The starting design is a 67-residue minibinder against a bacterial pyrimidine 5'-nucleotidase. Every structure and binding outcome here is a computed prediction, not a measurement.

Target: MLKYILFDLDNTLYPRSLGIFDLVIERIRNYMEVRMGFEKELARSLRQEYLRKYGSTMRGLMIHHSVNPDDFLEYVHDVGVEERLSPDTELAGLLKSITLGKGIFTSGHKPHAQRVLRCLGVEGYFPEIFDIIFTRFIPKPNPEPYRQILDHLRLEGRDCMMIEDLPANLKPAKDLGMTTVLVGPGMEAIDGVVDHTIESILGLGNILQDLT

Starting binder: MKEEAKKVGKKFYKGYKNKYFSADEIEELREIVPSDEFDDFIEYLKEEYGMSEDEILDVIDMYVFFK

The predicted pose of the binder on its target:
């Protein structure tokens, strides 16, 4: 019996078509070129080196340039979500009807998550936000963050549902026995990875009716 | 060596266009990025599909770390 739902944030609680998370992509490059003042070719060279060595530009900046991760994360998420998101009363009604525990599981930054949730009018439904700092900078789809969250919640995988817009991020959840839901237009179930698909987050109500 | 860069590069471009990567494709990216084939991978994408190096690195950062 399900006890808890883990929600991805970006492109999951709001549709990918809003383009909000695509804006974050540019901010990483801008952080190096504008905020740190690196010349464009040097920034590119360092970025390639840090991806090669650490799998992450931020990790290289932390190690070699003493970059504060909160400063980096706040900068790259400063993409004006308030201008693109509005209160979503249908989502709020859905979340209010769900009696299961609810948490955010993001590889992003908690302040960004809080900002998005406030703009959507649903922050009060998510008492826990498991962000990249909580998981000690180990992102999805590494299995370790999933285990850390289950240990924190004192739950087993079979007690949880995970909702995501990327199948890669559902694979470790499925391996741990979670019920997996892929969200997005035209998404298809994937044997051994994705148990359910919904066109938008509002479709979650139909899935939960079948389980209750 | 060049064969692996082309193979992963084709999958990368398809995933980039569709904004969708499978778990296996993410693992292939995680393997090629630290490898000796990474430079060939970047060059293949630039030559075959006209991607800029900045675009390639942006997508890797996004899908390997932030998403």
């Amino acid at each position: 019996m399900l006890k808890y739902i883990l929600f991805d944030l970006d492109n999951t609680l709001y549709p990918r078509s809003l383009g909000i998370f695509d804006l974050v992509i540019e901010r990483i490059r801008n952080y190096m070129e504008v905020r740190m003042g690196f010349e464009k070719e040097l920034a590119r060279s360092l970025r390639q080196e840090y991806l090669r060595k650490y799998g992450s530009t931020m990790r290289g900046l932390m190690i070699h340039h003493s970059v504060n991760p909160d400063d980096f994360l706040e900068y790259v998420h400063d993409v004006g979500v308030e201008e693109r998101l509005s209160p979503d009363t249908e989502l709020a009604g859905l979340l209010k009807s769900i009696t299961l525990g609810k948490g955010i599981f993001t590889s992003g930054h908690k302040p960004h998550a809080q900002r998005v949730l406030r703009c959507l009018g649903v922050e009060g439904y998510f008492p826990e936000i498991f962000d990249i700092i909580f998981t000690r900078f180990i992102p999805k789809p590494n299995p370790e963050p999933y285990r850390q969250i289950l240990d924190h919640l004192r739950l087993e995988g079979r007690d949880c549902m995970m909702i995501e817009d990327l199948p890669a991020n559902l694979k470790p959840a499925k391996d741990l026995g979670m019920t997996t839901v892929l969200v997005g237009p035209g998404m298809e179930a994937i044997d051994g990875v994705v148990d359910h698909t919904i066109e938008s987050i509002l479709g979650l109500g139909n899935i939960l009716q079948d389980l209750t | 060596m060049k064969e692996e860069a082309k193979k992963v590069g084709k999958k990368f471009y398809k995933g980039y266009k569709n904004k969708y990567f499978s778990a296996d494709e993410i693992e292939e990216l995680r393997e090629i990025v630290p490898s000796d084939e990474f430079d060939d991978f970047i060059e293949y994408l630039k030559e075959e599909y006209g991607m800029s190096e900045d675009e390639i690195l942006d997508v890797i950062d996004m899908y390997v770390f932030f998403k």

The binder's fourth helix makes most of the contacts. Its aspartates D54, D58 and D61 face target arginines R29, R44 and R47, while its M62 and F66 cover a hydrophobic patch that includes target F21, I25, I28 and F72. The binder's terminal K67 reaches target D8, E164 and D165, and its second and third helices rest near target A168, L51 and Q48. Each trial edits the reference, the best binder so far.

Q: Say we engineer D61F into the binder. Is the prediction a gain, a loss, or no real change in binding?

A: A large loss. Binder D61 forms a salt bridge with target R47 and hydrogen bonds to the side chain and backbone of target T57. Phenylalanine can do neither, which may be why the variant cannot be placed reliably on the target.

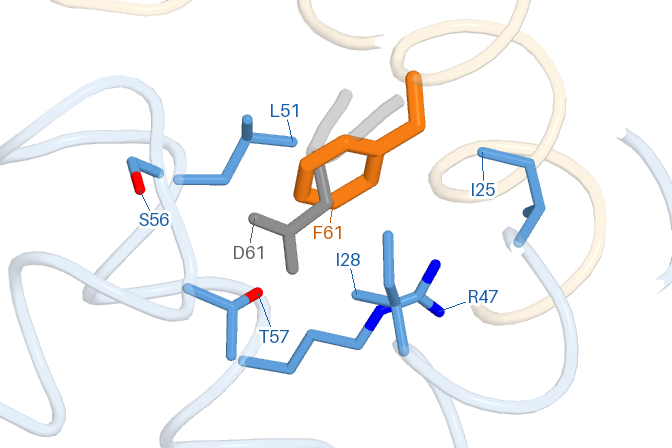
D61F among target I28, R47, L51 and T57, with the old side chain in gray, the new one in orange and target residues in blue. Throughout, dashed lines are the polar contacts of just the one model drawn; a bond that most other predictions lack is treated as absent in the text.

Q: Is M62E expected to make this binder stickier to the target?

A: No, less sticky. Binder M62 lies against target F21 and I25. Glutamate keeps those contacts and adds a salt bridge to target R16, but sits near the like charge of target D22. That repulsion, together with placing a charge on a hydrophobic surface, probably outweighs the new bridge.

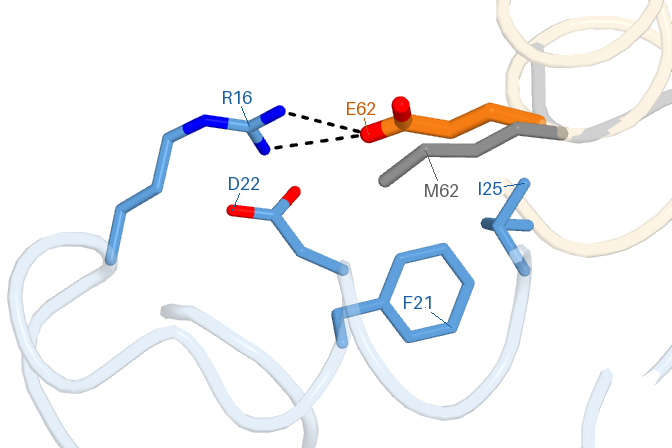
M62E beside target R16, F21, D22 and I25.

Q: Is the E53D variant likely to gain or lose affinity?

A: Likely neither; predicted affinity holds. In the fourth helix, binder E53 rests against target R44. The shorter aspartate adds a salt bridge to that arginine, but binder D54 loses its own, so the changes may cancel. The edit is not kept.

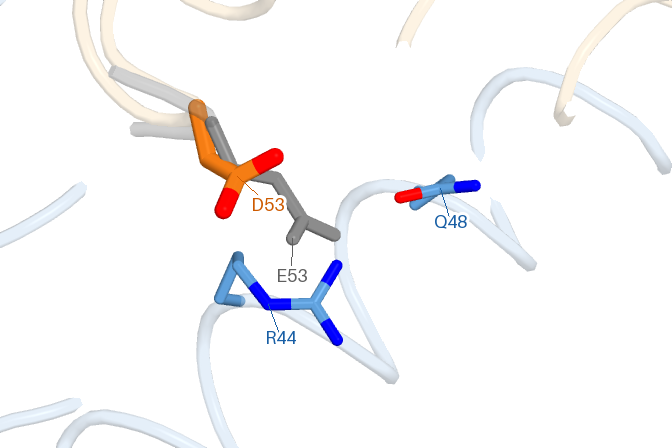
E53D near target R44 and Q48.

Q: Does I60F improve modelled recognition of the target?

A: No, it worsens greatly. Binder I60, in the fourth helix, sits against target L51, which phenylalanine only grazes. Binder D61 also loses its bond to the target T57 backbone, and binder F66 leaves target I28. The ring seems to fit poorly here.

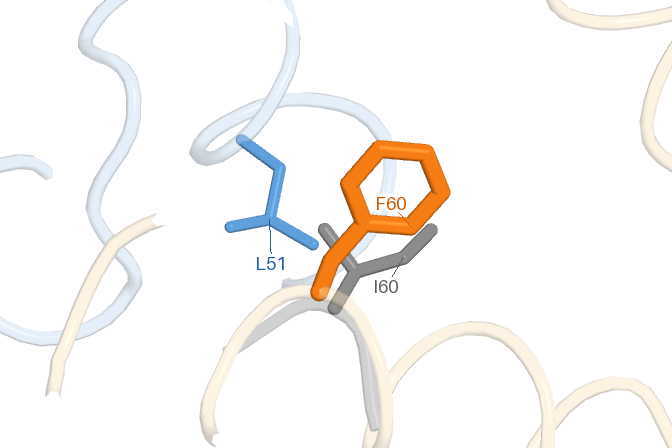
I60F next to target L51.

Q: Is the P34S variant predicted to bind more strongly?

A: Yes, it appears to, and it becomes the reference. Proline and serine alike only brush target R52 from the second helix. Elsewhere the binder gains a contact between its F66 and target F21 and loses contacts with target P141 and Q48, which does not clearly explain the result. Removing a proline may let the helix settle more comfortably.

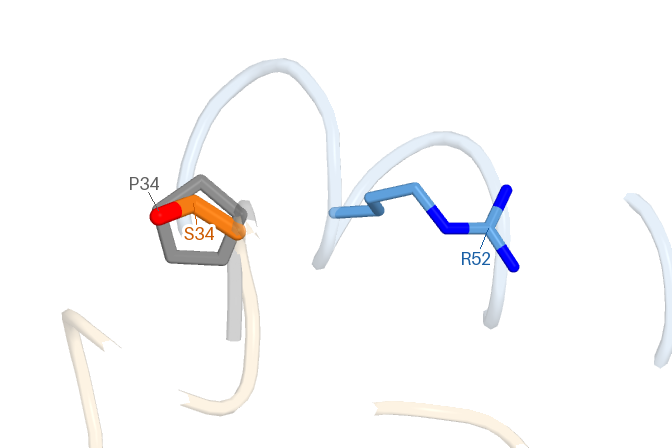
P34S near target R52.

Q: Say we put D54E into this new reference. Gain, loss, or no real change in computed binding?

A: Loss. Binder D54 lies against target R29 and pairs with target R44. The longer glutamate keeps the R29 contact but pairs with target K40 instead, close to the negative target E33. The charge is unchanged, so its placement seems to matter.

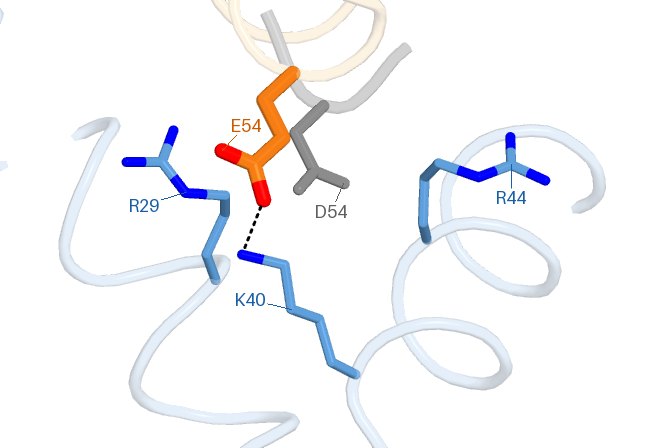
D54E with target R29, K40 and R44.

Q: Does A23L make the binder stickier in the prediction?

A: No, far less sticky. Binder A23, in the second helix, fits against target A168 and K171. Leucine also reaches target P167 and V193, but binder contacts with target D22, S56 and the T57 backbone are lost. The extra bulk plausibly nudges the binder out of position, so more local contact need not help.

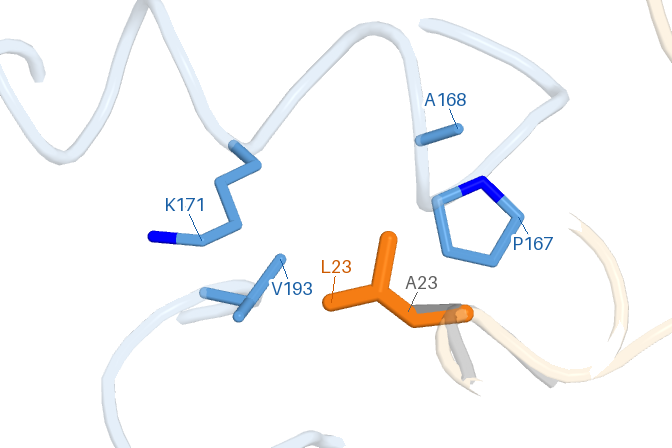
A23L by target P167, A168, K171 and V193, with the old binder laid onto the new pose.

Q: Is a variant with both Y20F and F66H likely to gain or lose affinity?

A: It is predicted to lose a great deal. Binder F66 nestles among target F21, I28, F72, L73 and V76, whereas the more polar histidine merely skims F21. Binder loop residue 20 trades target P167 for M187, and the whole binder shifts. Losing the hydrophobic cluster is a plausible cause, but neither edit is tested alone.

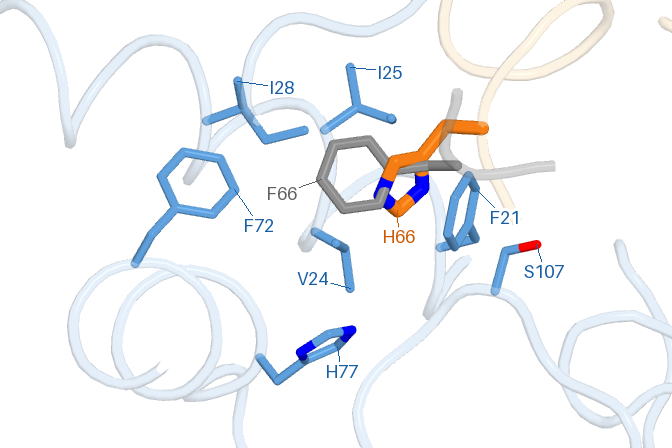
F66H amid target F21, I25, I28 and F72.

Q: Do V33F and D58E together improve predicted recognition?

A: No, it worsens sharply. Binder V33, in the second helix, touches target L51, while binder D58 lies against target I25 and bridges target R29 and R47. With both side chains enlarged, no dependable bound arrangement emerges. Crowding is possible, but neither edit can be singled out.

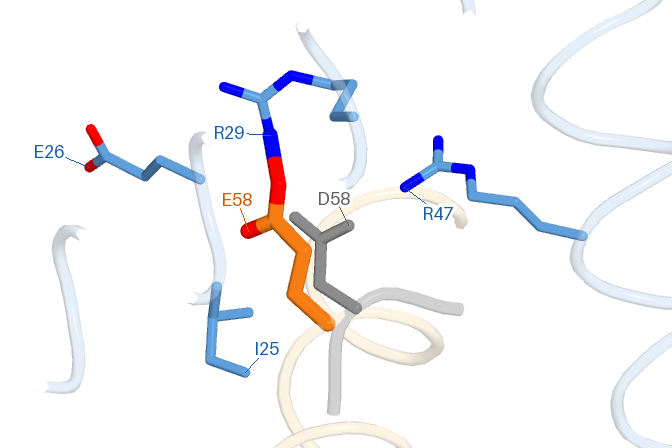
D58E near target I25, E26, R29 and R47.

Q: Is a variant with D54A and I60V predicted to bind more strongly?

A: No, it appears to bind much more weakly. Alanine at binder position 54 gives up the salt bridge to target R44 and most of the contact with target R29, although binder E53 takes up a bridge to R44. Valine at 60 still meets target L51. The missing aspartate is a suspect, but the smaller valine may contribute.

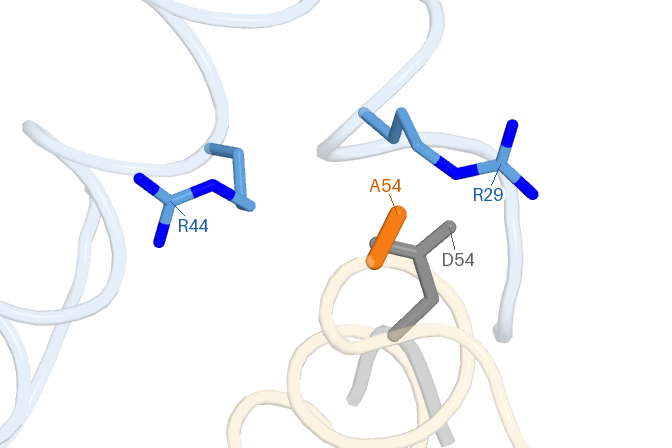
D54A beside target R29 and R44.

Q: Say we engineer in S22T and V64L. Gain, loss, or no real change in predicted binding?

A: Gain, and both edits join P34S in the reference. Binder loop residue 22 hardly reaches target A168 before or after. In the fourth helix, binder V64 lightly touches target G55, P139 and K140, and leucine stays just as loosely by G55 and P139. These contacts do not explain the gain. Leucine suits a helix better than valine does, but either edit could be responsible.

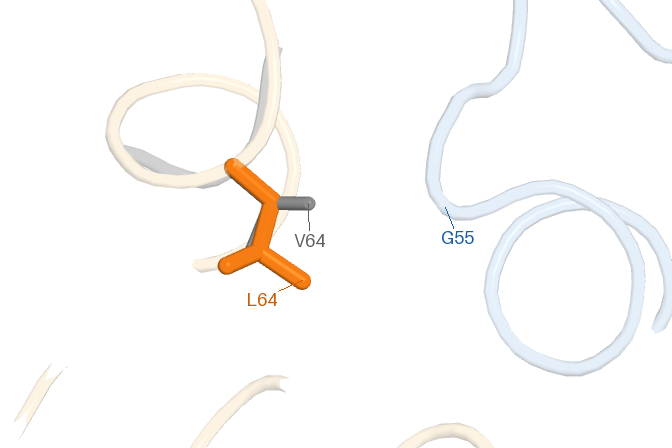
V64L near target G55.

Q: Is F21L expected to make the binder stickier?

A: No, about equally sticky. The binder's own F21 is a loop residue that only grazes target P167 and A168, and leucine keeps a faint contact with A168. The ring apparently adds little to the interface. The reference stays as it is.

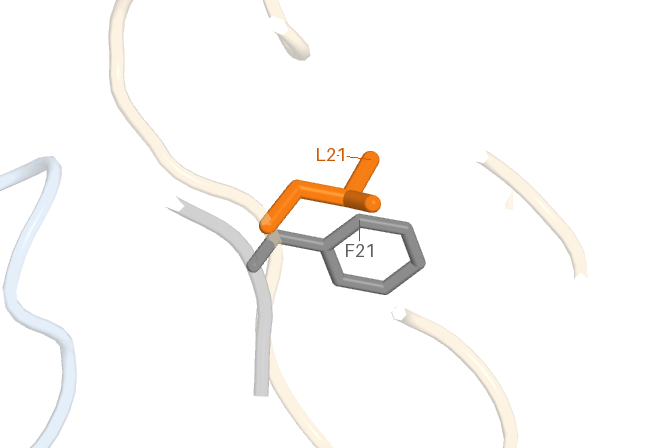
F21L in the binder, with no target residue close enough to be drawn.

Q: Are Y20M and D61V together likely to raise or lower affinity?

A: They lower predicted affinity greatly. Methionine keeps the contacts of binder Y20 with target P167 and M187. Valine at 61 meets target I25, I28 and L51, but cannot make the aspartate's salt bridge to target R47 or its hydrogen bonds to target T57. That points toward D61V, though this pair cannot settle it.

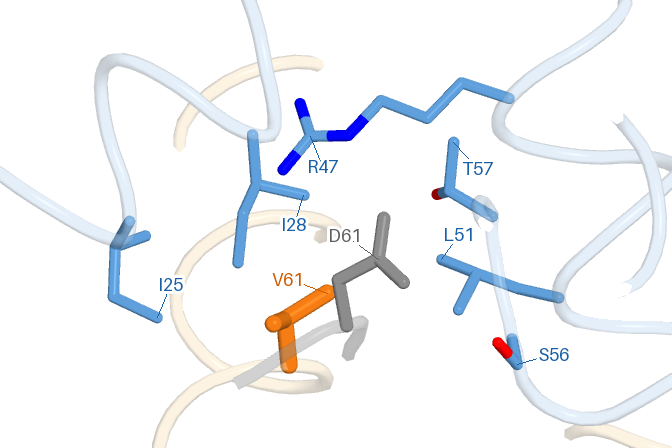
D61V among target I25, I28, R47, L51 and T57.

Q: Do Y20K and I26V confer better computed recognition?

A: No; it is essentially unaffected. Lysine at binder position 20 keeps target P167 but loses M187. Valine at 26, in the second helix, keeps target A168 and adds P141. Both positions may be tolerant, or the effects may offset each other. Neither edit is carried forward.

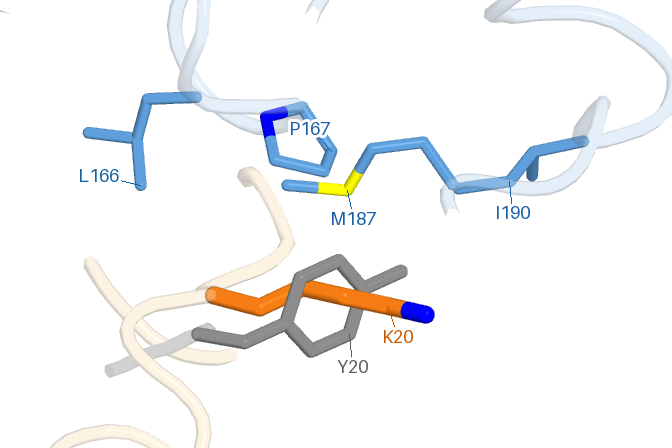
Y20K near target L166, P167, M187 and I190.

Q: Is the variant with D61V alone predicted to bind more strongly?

A: No, it appears to bind far more weakly, so this edit does harm without Y20M. Valine again touches target I25, I28 and L51 while forfeiting the bonds to target R47 and T57. As with phenylalanine, a hydrophobic side chain seems a poor substitute for those polar links.

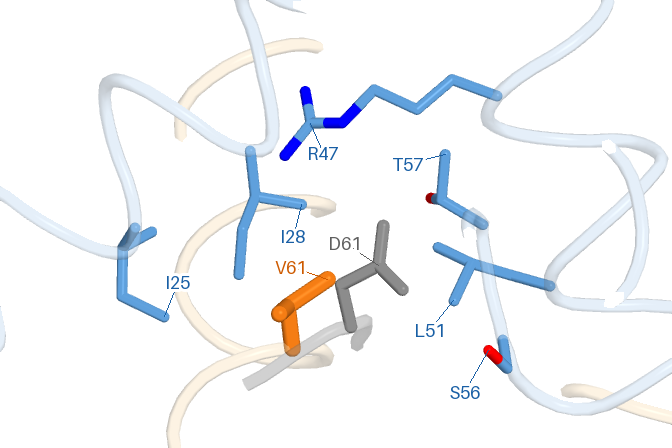
D61V alone, with target I25, I28, R47, L51 and T57.

The best design overall carries S22T, P34S and V64L, and is predicted to bind far better than the start.

Final binder: MKEEAKKVGKKFYKGYKNKYFTADEIEELREIVSSDEFDDFIEYLKEEYGMSEDEILDVIDMYLFFK

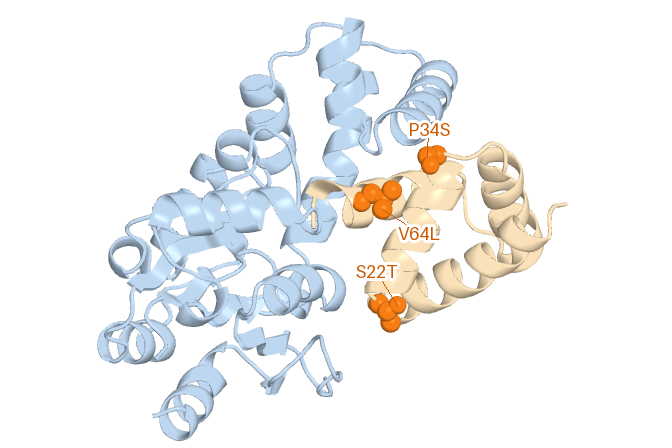
The final complex, with the target in pale blue, the binder in pale orange and the side chains changed by S22T, P34S and V64L as orange spheres.

Against this target, the predictions favor a fourth helix that combines well-placed acids with hydrophobic side chains. The clearest need is aspartate at binder position 61, bonding to target R47 and T57. Aspartate is also preferred to glutamate at binder 54, facing target R44, and perhaps at binder 58, which changes only in a paired trial. Binder I60 suits target L51, while binder M62 and probably F66 suit the hydrophobic patch around target F21 and I25. Binder K67 pairs with target D8 and D165, but its importance is untested.

The predicted gains come at the interface's fringe, from serine at binder 34 and from threonine at 22 together with leucine at 64. The predictions argue against hydrophobic replacements at binder 61, a negative charge at 62, and extra bulk at 23 or 60.